# Reshaping a minibinder's interface with a BON domain-containing protein

The target is a BON domain-containing protein: MSGADMAEYRIAHLRDRLASDDIAELGVRIEERGGSVMLYGTVSSAACRSEVLRIAREELAGLPLHEDLVVAGSDAPTHPEELS

The starting design is a 90-residue minibinder: NNEEEKRREETNRKAEEFLKDMKKKFKKNKEMRKRGISKEKLIIQYSLLIQLMITEIARFIREGADPELIKKLIELLIEAIEELIDIIKN

This is the structural model for those sequences.
């Protein structure tokens, strides 16, 4: 059984779950890359980030998962936005 | 050649998956609007969707995705922007 087939199946299932009314985080993308699952994008709050990660780890248990989720509007007051 | 063709097919497959995923999200957000989900939440989610689309379209262009797929993605992006404007106005 290839990891690509298993990952693709689980990615589709996770996408369906993340599209549920309970989650509805539209800025999140899930993609298979090189045998790993990439979960990335921007979520609306830290609580949403935690929930999306929890669900992803549950659905993708046993598969390599790399996440890069950023919280929108979480620019900390100490964030030097104007320096670059 | 066979290796280049395989890589182009993979890029196009991913772009098609992305297009399908974006259409589902767009449909989902319209359903949320019908259910009376707050205007503020809808604006945030459409903004995040638009941000994702712009980033991914740029990536697929860089990876050499089929121009027809890119066109469809841009058309959906425009639709998402128009819906966001409508939500802000109403």
């Amino acid at each position: 059984m290839s990891g690509a087939d298993m990952a693709e199946y689980r990615i589709a299932h996770l996408r369906d779950r993340l599209a549920s009314d309970d989650i509805a985080e539209l800025g999140v993308r899930i993609e298979e890359r090189g045998g790993s699952v990439m979960l990335y994008g921007t979520v609306s709050s830290a609580a949403c980030r935690s929930e999306v990660l929890r669900i992803a780890r549950e659905e993708l248990a046993g598969l390599p998962l790399h996440e890069d989720l950023v919280v929108a509007g979480s620019d900390a007051p100490t964030h030097p936005e104007e320096l670059s | 050649n066979n290796e280049e063709e395989k890589r182009r097919e993979e890029t196009n497959r991913k772009a098609e998956e992305f297009l399908k995923d974006m259409k589902k999200k767009f449909k989902k957000n319209k359903e949320m609007r019908k259910r009376g989900i707050s205007k503020e939440k809808l604006i945030i989610q459409y903004s995040l969707l638009i941000q994702l689309m712009i980033t991914e379209i740029a990536r697929f262009i860089r990876e050499g995705a089929d121009p027809e797929l890119i066109k469809k993605l841009i058309e959906l992006l425009i639709e998402a922007i128009e819906e966001l404007i409508d939500i802000i106005k109403n």

Every structure and every change in binding described here is a computed prediction rather than a measurement.

## The contacts around target L26 and T42

The first variant combines K25F and Q45N. Its predicted affinity is far lower than that of the starting design, which remains the baseline, the best design so far. In that design, binder K25 hydrogen-bonds to the backbone of target L26 and V28, while binder Q45 bonds to target E25 and the L26 backbone. Phenylalanine cannot make lysine's hydrogen bonds, and asparagine has less reach than glutamine. Either could matter, but the variant has no reliable modelled position on the target.

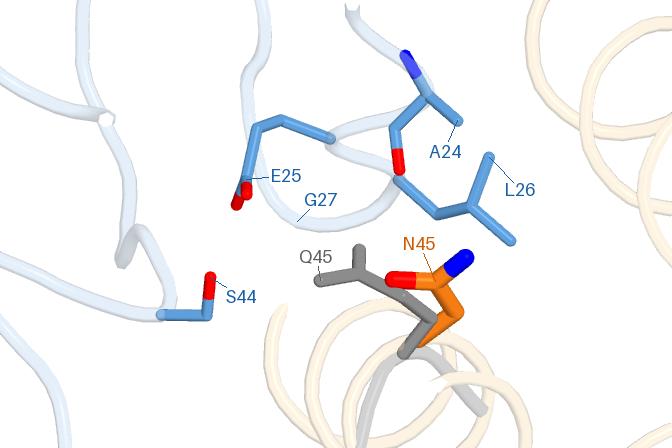
Q45N overlaid on the earlier pose, with the old side chain in gray, the new in orange, and target A24, E25, L26, G27 and S44 in blue. The close-ups each come from a single predicted structure, whose polar contacts are dashed; the text follows the consensus of the predictions, so the two can differ.

With Y46Q and Q51K, the binder is predicted to grip the target better, and this variant becomes the baseline. Both swaps lie in helix 2. Position 46 makes no lasting contact before or after, and K51 keeps the hydrogen bond that glutamine makes to target T42. Elsewhere, binder Q45 gains packing against target A24, while binder K14 approaches the like-charged target R33. These mixed changes do not clearly explain the gain, and neither swap can take the credit alone.

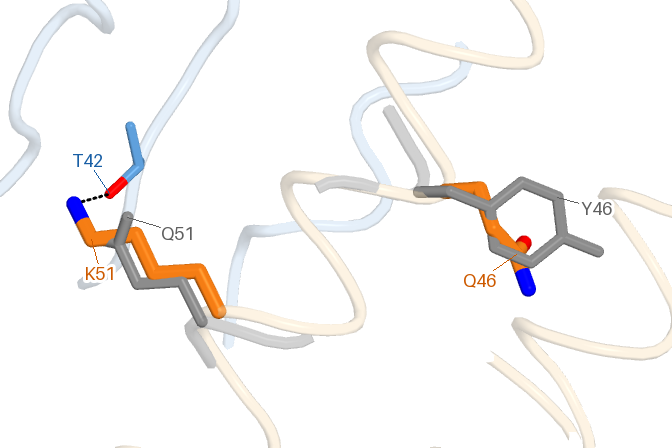
Q51K and Y46Q, shown with target T42.

## Side chains along the binder's helices

The thing to know about K41S is that it greatly weakens the predicted interaction. Binder K41, in helix 2, only grazes target D21, I23 and A24, yet the serine variant cannot be placed with confidence. A long side chain may help seat the binder against this loop in a way that the sparse contacts do not reveal. The baseline keeps K41.

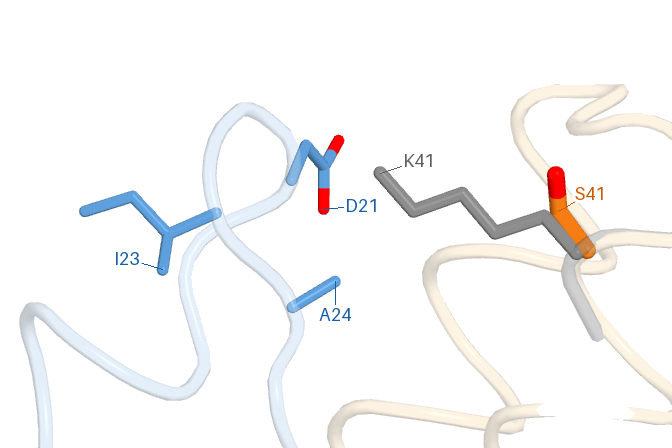
K41S overlaid on the earlier pose, beside target D21, I23 and A24.

The binder with L52D and E56F is expected to underperform the baseline by a wide margin, so both swaps are dropped. Binder L52 rests against target G27 and R29, and binder E56 packs against and hydrogen-bonds to target Y40. No dependable arrangement emerges for the variant. Aspartate may pay a price for burying its charge, and phenylalanine cannot preserve the hydrogen bond, but their effects cannot be separated.

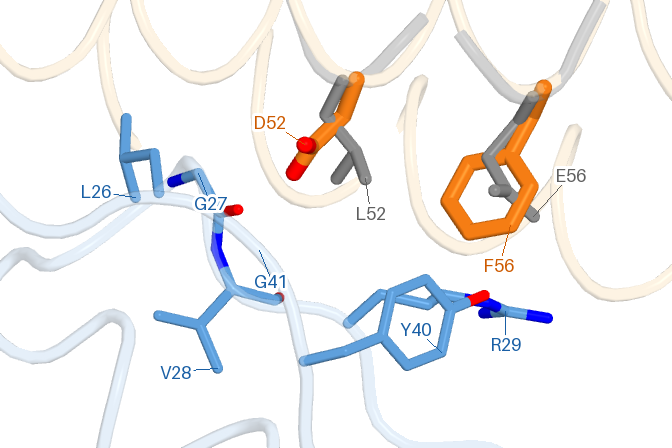
L52D and E56F overlaid on the earlier pose, near target G27, V28, R29 and Y40.

Per the model, binding after K41R moves neither up nor down to any clear degree. Arginine adds a hydrogen bond to the backbone of target D21, but packing is lost between binder K28 and target A19, and between binder Q45 and target A24. The gain and losses may offset each other. Another long, flexible side chain seems acceptable here, although the baseline stays unchanged.

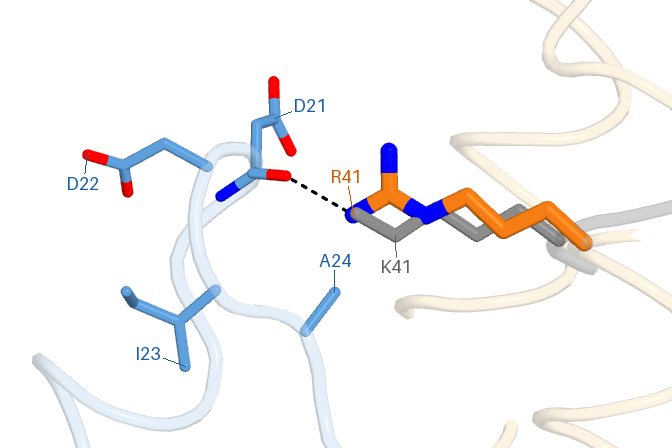
K41R beside target D21, D22, I23 and A24.

The F26L variant's computed affinity is about the same as the baseline's, and the swap is not kept. Neither hydrophobic side chain at this helix 1 position steadily touches the target, which may explain the indifference. Nearby, binder K28 trades its packing against target A19 for a hydrogen bond to that residue's backbone.

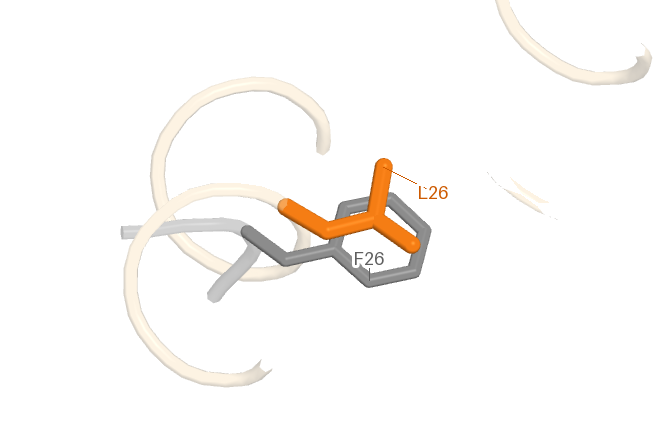
F26L, with no target residue near enough to be drawn.

With K14Y and K28R, both in helix 1, the modelled grip on the target is much worse, and the baseline stands. Binder K14 forms a salt bridge with target E31, despite lying near target R33, and binder K28 leans on target A19. Tyrosine removes the charge needed for the bridge, while arginine keeps a charge but broadens the side chain's tip. The variant's placement is too uncertain to show which matters more.

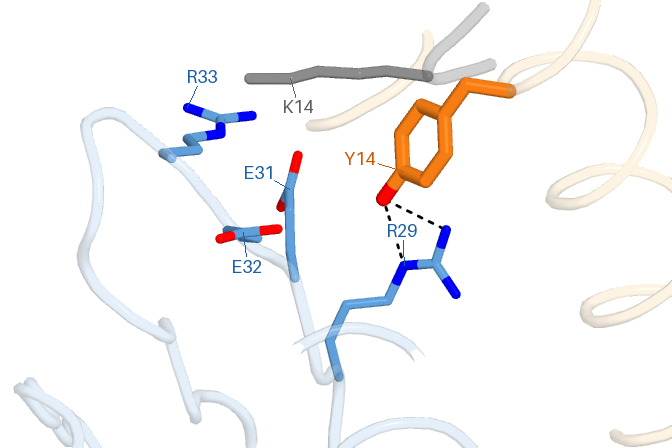
K14Y with target R29, E31, E32 and R33.

K41Y sharply weakens the predicted interaction and is discarded. Where lysine lightly brushes target D21, I23 and A24, tyrosine leaves no trustworthy picture of the complex. Taken with serine and arginine, this suggests that position 41 needs both reach and flexibility: serine may be too short, and an aromatic ring too bulky and rigid.

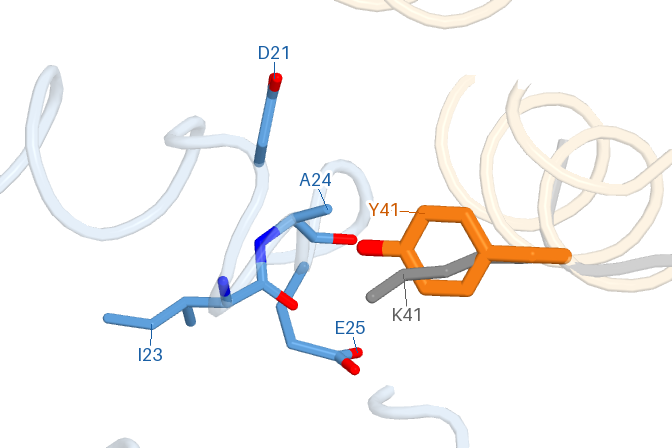
K41Y overlaid on the earlier pose, beside target D21, I23, A24 and E25.

## The target loop from D21 to G27

The binder with K25V and E56V falls far short of the baseline in predicted binding, and neither swap is retained. Valine's side chain can replace neither the hydrogen bonds from binder K25 to the backbone of target L26 and V28 nor the bond from binder E56 to target Y40. It is also a poor helix former. The variant finds no convincing bound position, and the fault could lie with either swap or both.

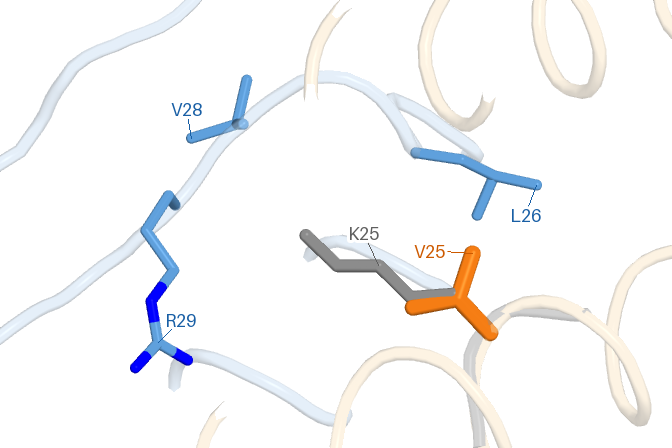
K25V overlaid on the earlier pose, with target L26, V28 and R29.

After L49F, modelled binding moves downward, so the baseline keeps leucine. Both side chains at this helix 2 position merely skim target L26 and G27. However, binder K25 loses its hydrogen bond to the target L26 backbone, and binder K14 loses its salt bridge with target E31. The larger ring may nudge the binder out of alignment without adding useful packing.

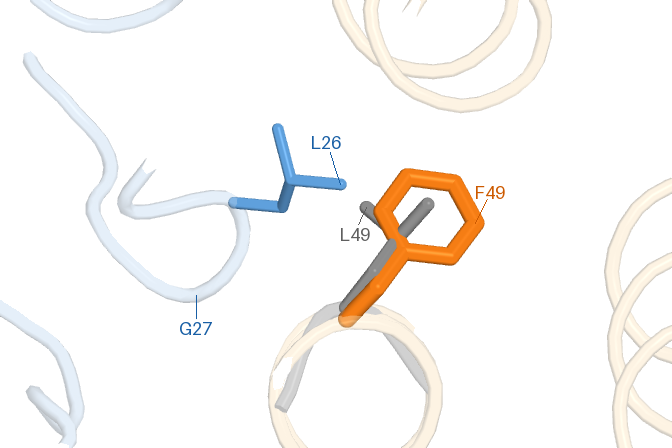
L49F next to target L26 and G27.

The N29L variant's predicted affinity is higher than the baseline's, and it becomes the new baseline. Asparagine and leucine at this helix 1 position both lie against target L26, but leucine offers a nonpolar partner to a nonpolar side chain. Binder L49 now also settles against target L26, although binder K28 loses its packing on target A19. Better hydrophobic burial of L26 is a plausible reason for the gain.

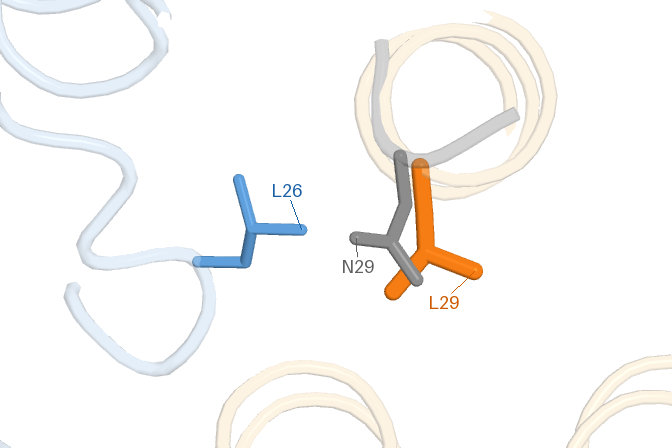
N29L next to target L26.

With M22Q and R35K, the binder is expected to hold the target more tightly, and both helix 1 swaps join the baseline. Position 22 has no persistent target contact in either form, and K35 preserves arginine's salt bridge with target D21. Binder E17 gains packing against target R15, as does binder K28 against target A19 and D21. Meanwhile, the binder's own D21 loses its salt bridge with target R29, and binder L49 eases off target L26. The benefit may be indirect and cannot be assigned to either swap.

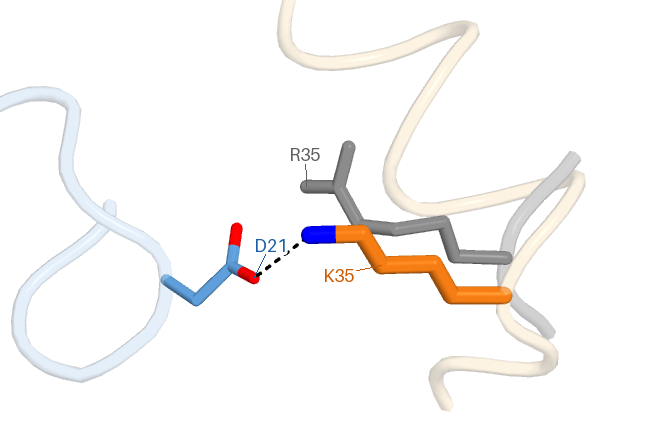
R35K with target D21.

## The target's strands and their surroundings

Together, K14N and L52Y greatly weaken the computed interaction and are left behind. In the baseline, binder K14 pairs with target E31, and binder L52 fits against target G27, V28 and R29. Asparagine cannot form that salt bridge, and tyrosine may be too large for leucine's place. Both explanations remain tentative because the variant has no well-defined bound position.

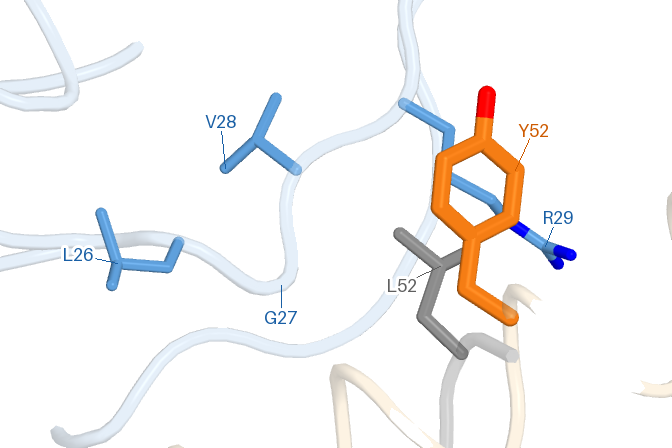
L52Y with target L26, G27, V28 and R29.

The binder with K51L roughly matches the baseline in predicted binding, and K51 stays. Leucine gives up the hydrogen bond to target T42 for a glancing contact, and binder K28 loses its packing against target D21. The bond to T42 therefore seems dispensable, a reminder that a hydrogen bond can be present without contributing much.

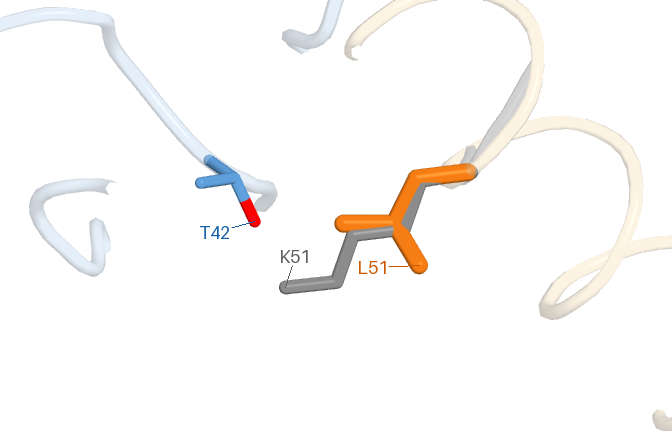
K51L beside target T42.

Per the model, binding after M32V moves steeply downward, so methionine is kept. Binder M32, in helix 1, rests on target A24, whereas valine meets target I23 instead. Binder K28 also loses packing against target A19 and S20, and binder Q45 loses its hydrogen bond to the target A24 backbone. The shorter, branched side chain appears to change how this whole stretch sits against the binder.

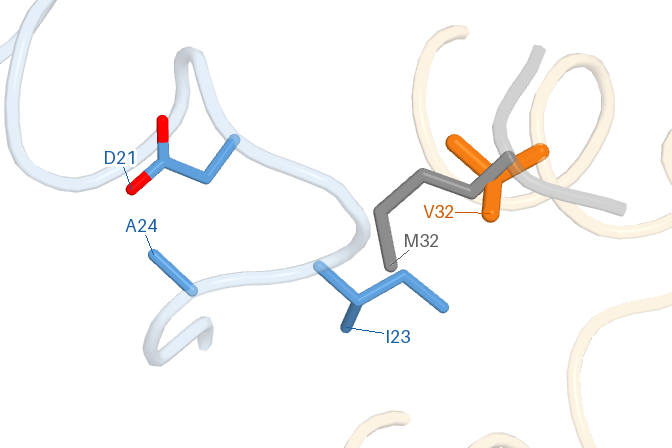
M32V with target D21, I23 and A24.

For the variant with F18N and Q45N, predicted affinity is far lower, and the baseline is unchanged. Binder N18 still touches target R29, though with a smaller, polar surface. Binder N45 keeps the hydrogen bonds to the backbone of target A24 and L26 but no longer packs against target A24 or E25. Binder E17 loses its salt bridges with target R15 and R29, while binder D21 regains its bridge to target R29. Thinner packing and disrupted charge pairing may both contribute, but neither swap is tested alone.

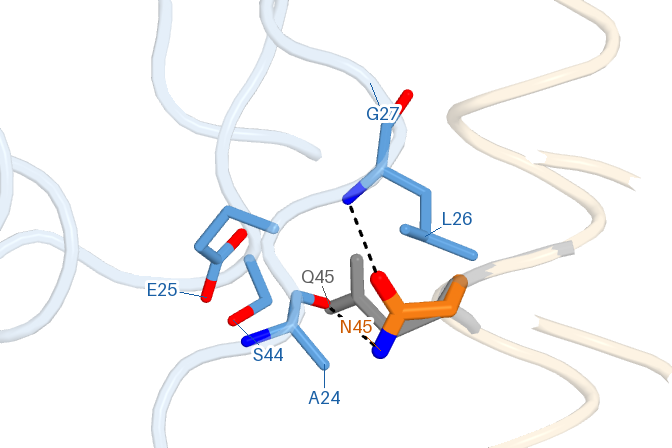
Q45N with target A24, E25, L26, G27 and S44.

With E17D and K41M, the binder's predicted grip is about the same, and the swaps are not carried forward. Binder D17 retains the salt bridges with target R15 and R29, though not the packing on R15, and binder K28 loses packing against target D21. Binder M41, like lysine, only brushes target D21 and A24. Unless the swaps compensate for each other, length and flexibility seem to matter more than charge at position 41.

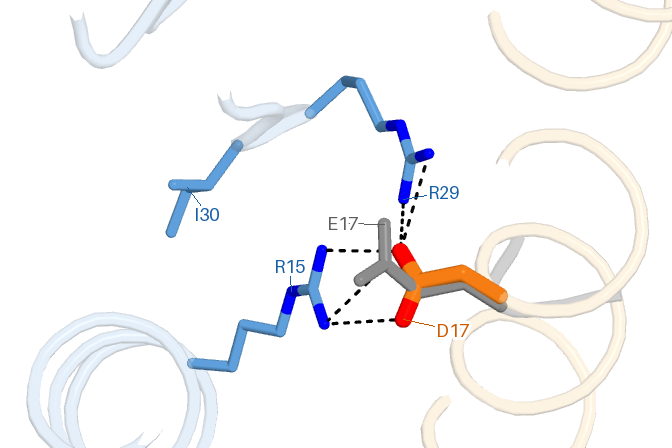
E17D with target R15, R29 and I30.

## The whole interface

The best design overall carries M22Q, N29L, R35K, Y46Q and Q51K, and it is predicted to bind far better than the starting design.

Its sequence is: NNEEEKRREETNRKAEEFLKDQKKKFKKLKEMRKKGISKEKLIIQQSLLIKLMITEIARFIREGADPELIKKLIELLIEAIEELIDIIKN

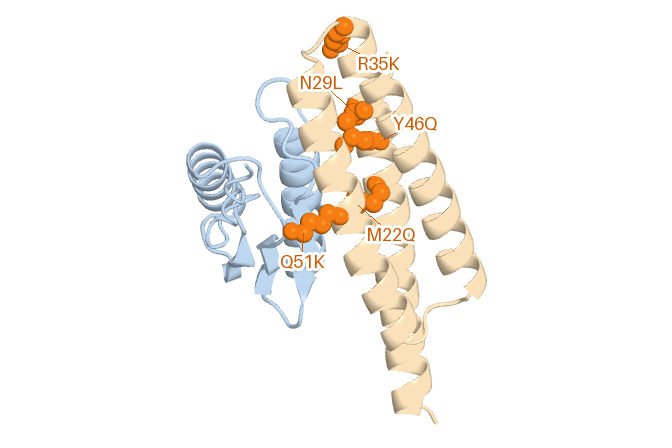
The final complex, with the target in pale blue, the binder in pale orange and the side chains that differ from the start as orange spheres.

The predictions favor a binder that combines nonpolar packing with backbone hydrogen bonds along target A24 to R29. The clearest evidence, from single swaps, supports leucine over asparagine at binder position 29, methionine over valine at 32, and leucine over phenylalanine at 49. Position 41 suits a long, flexible side chain such as lysine, arginine or probably methionine, and fares badly with serine or tyrosine.

Paired swaps suggest, less directly, keeping the long hydrogen-bond donors K25 and Q45, the hydrophobic F18 and L52, and E56 as a polar partner for target Y40. Around these, the modelled interface uses complementary charges: binder K14 and R59 face target E31, binder K28 and K35 face target D21, and an acidic residue at 17 faces target R15 and R29. Binder positions 26 and 51 both accept leucine with little predicted change.

The changes to avoid, on these predictions, are shortening the side chains that reach the target's loop, stripping the polar groups from positions 25 and 56, and introducing aromatic rings or buried charge where a leucine already fits.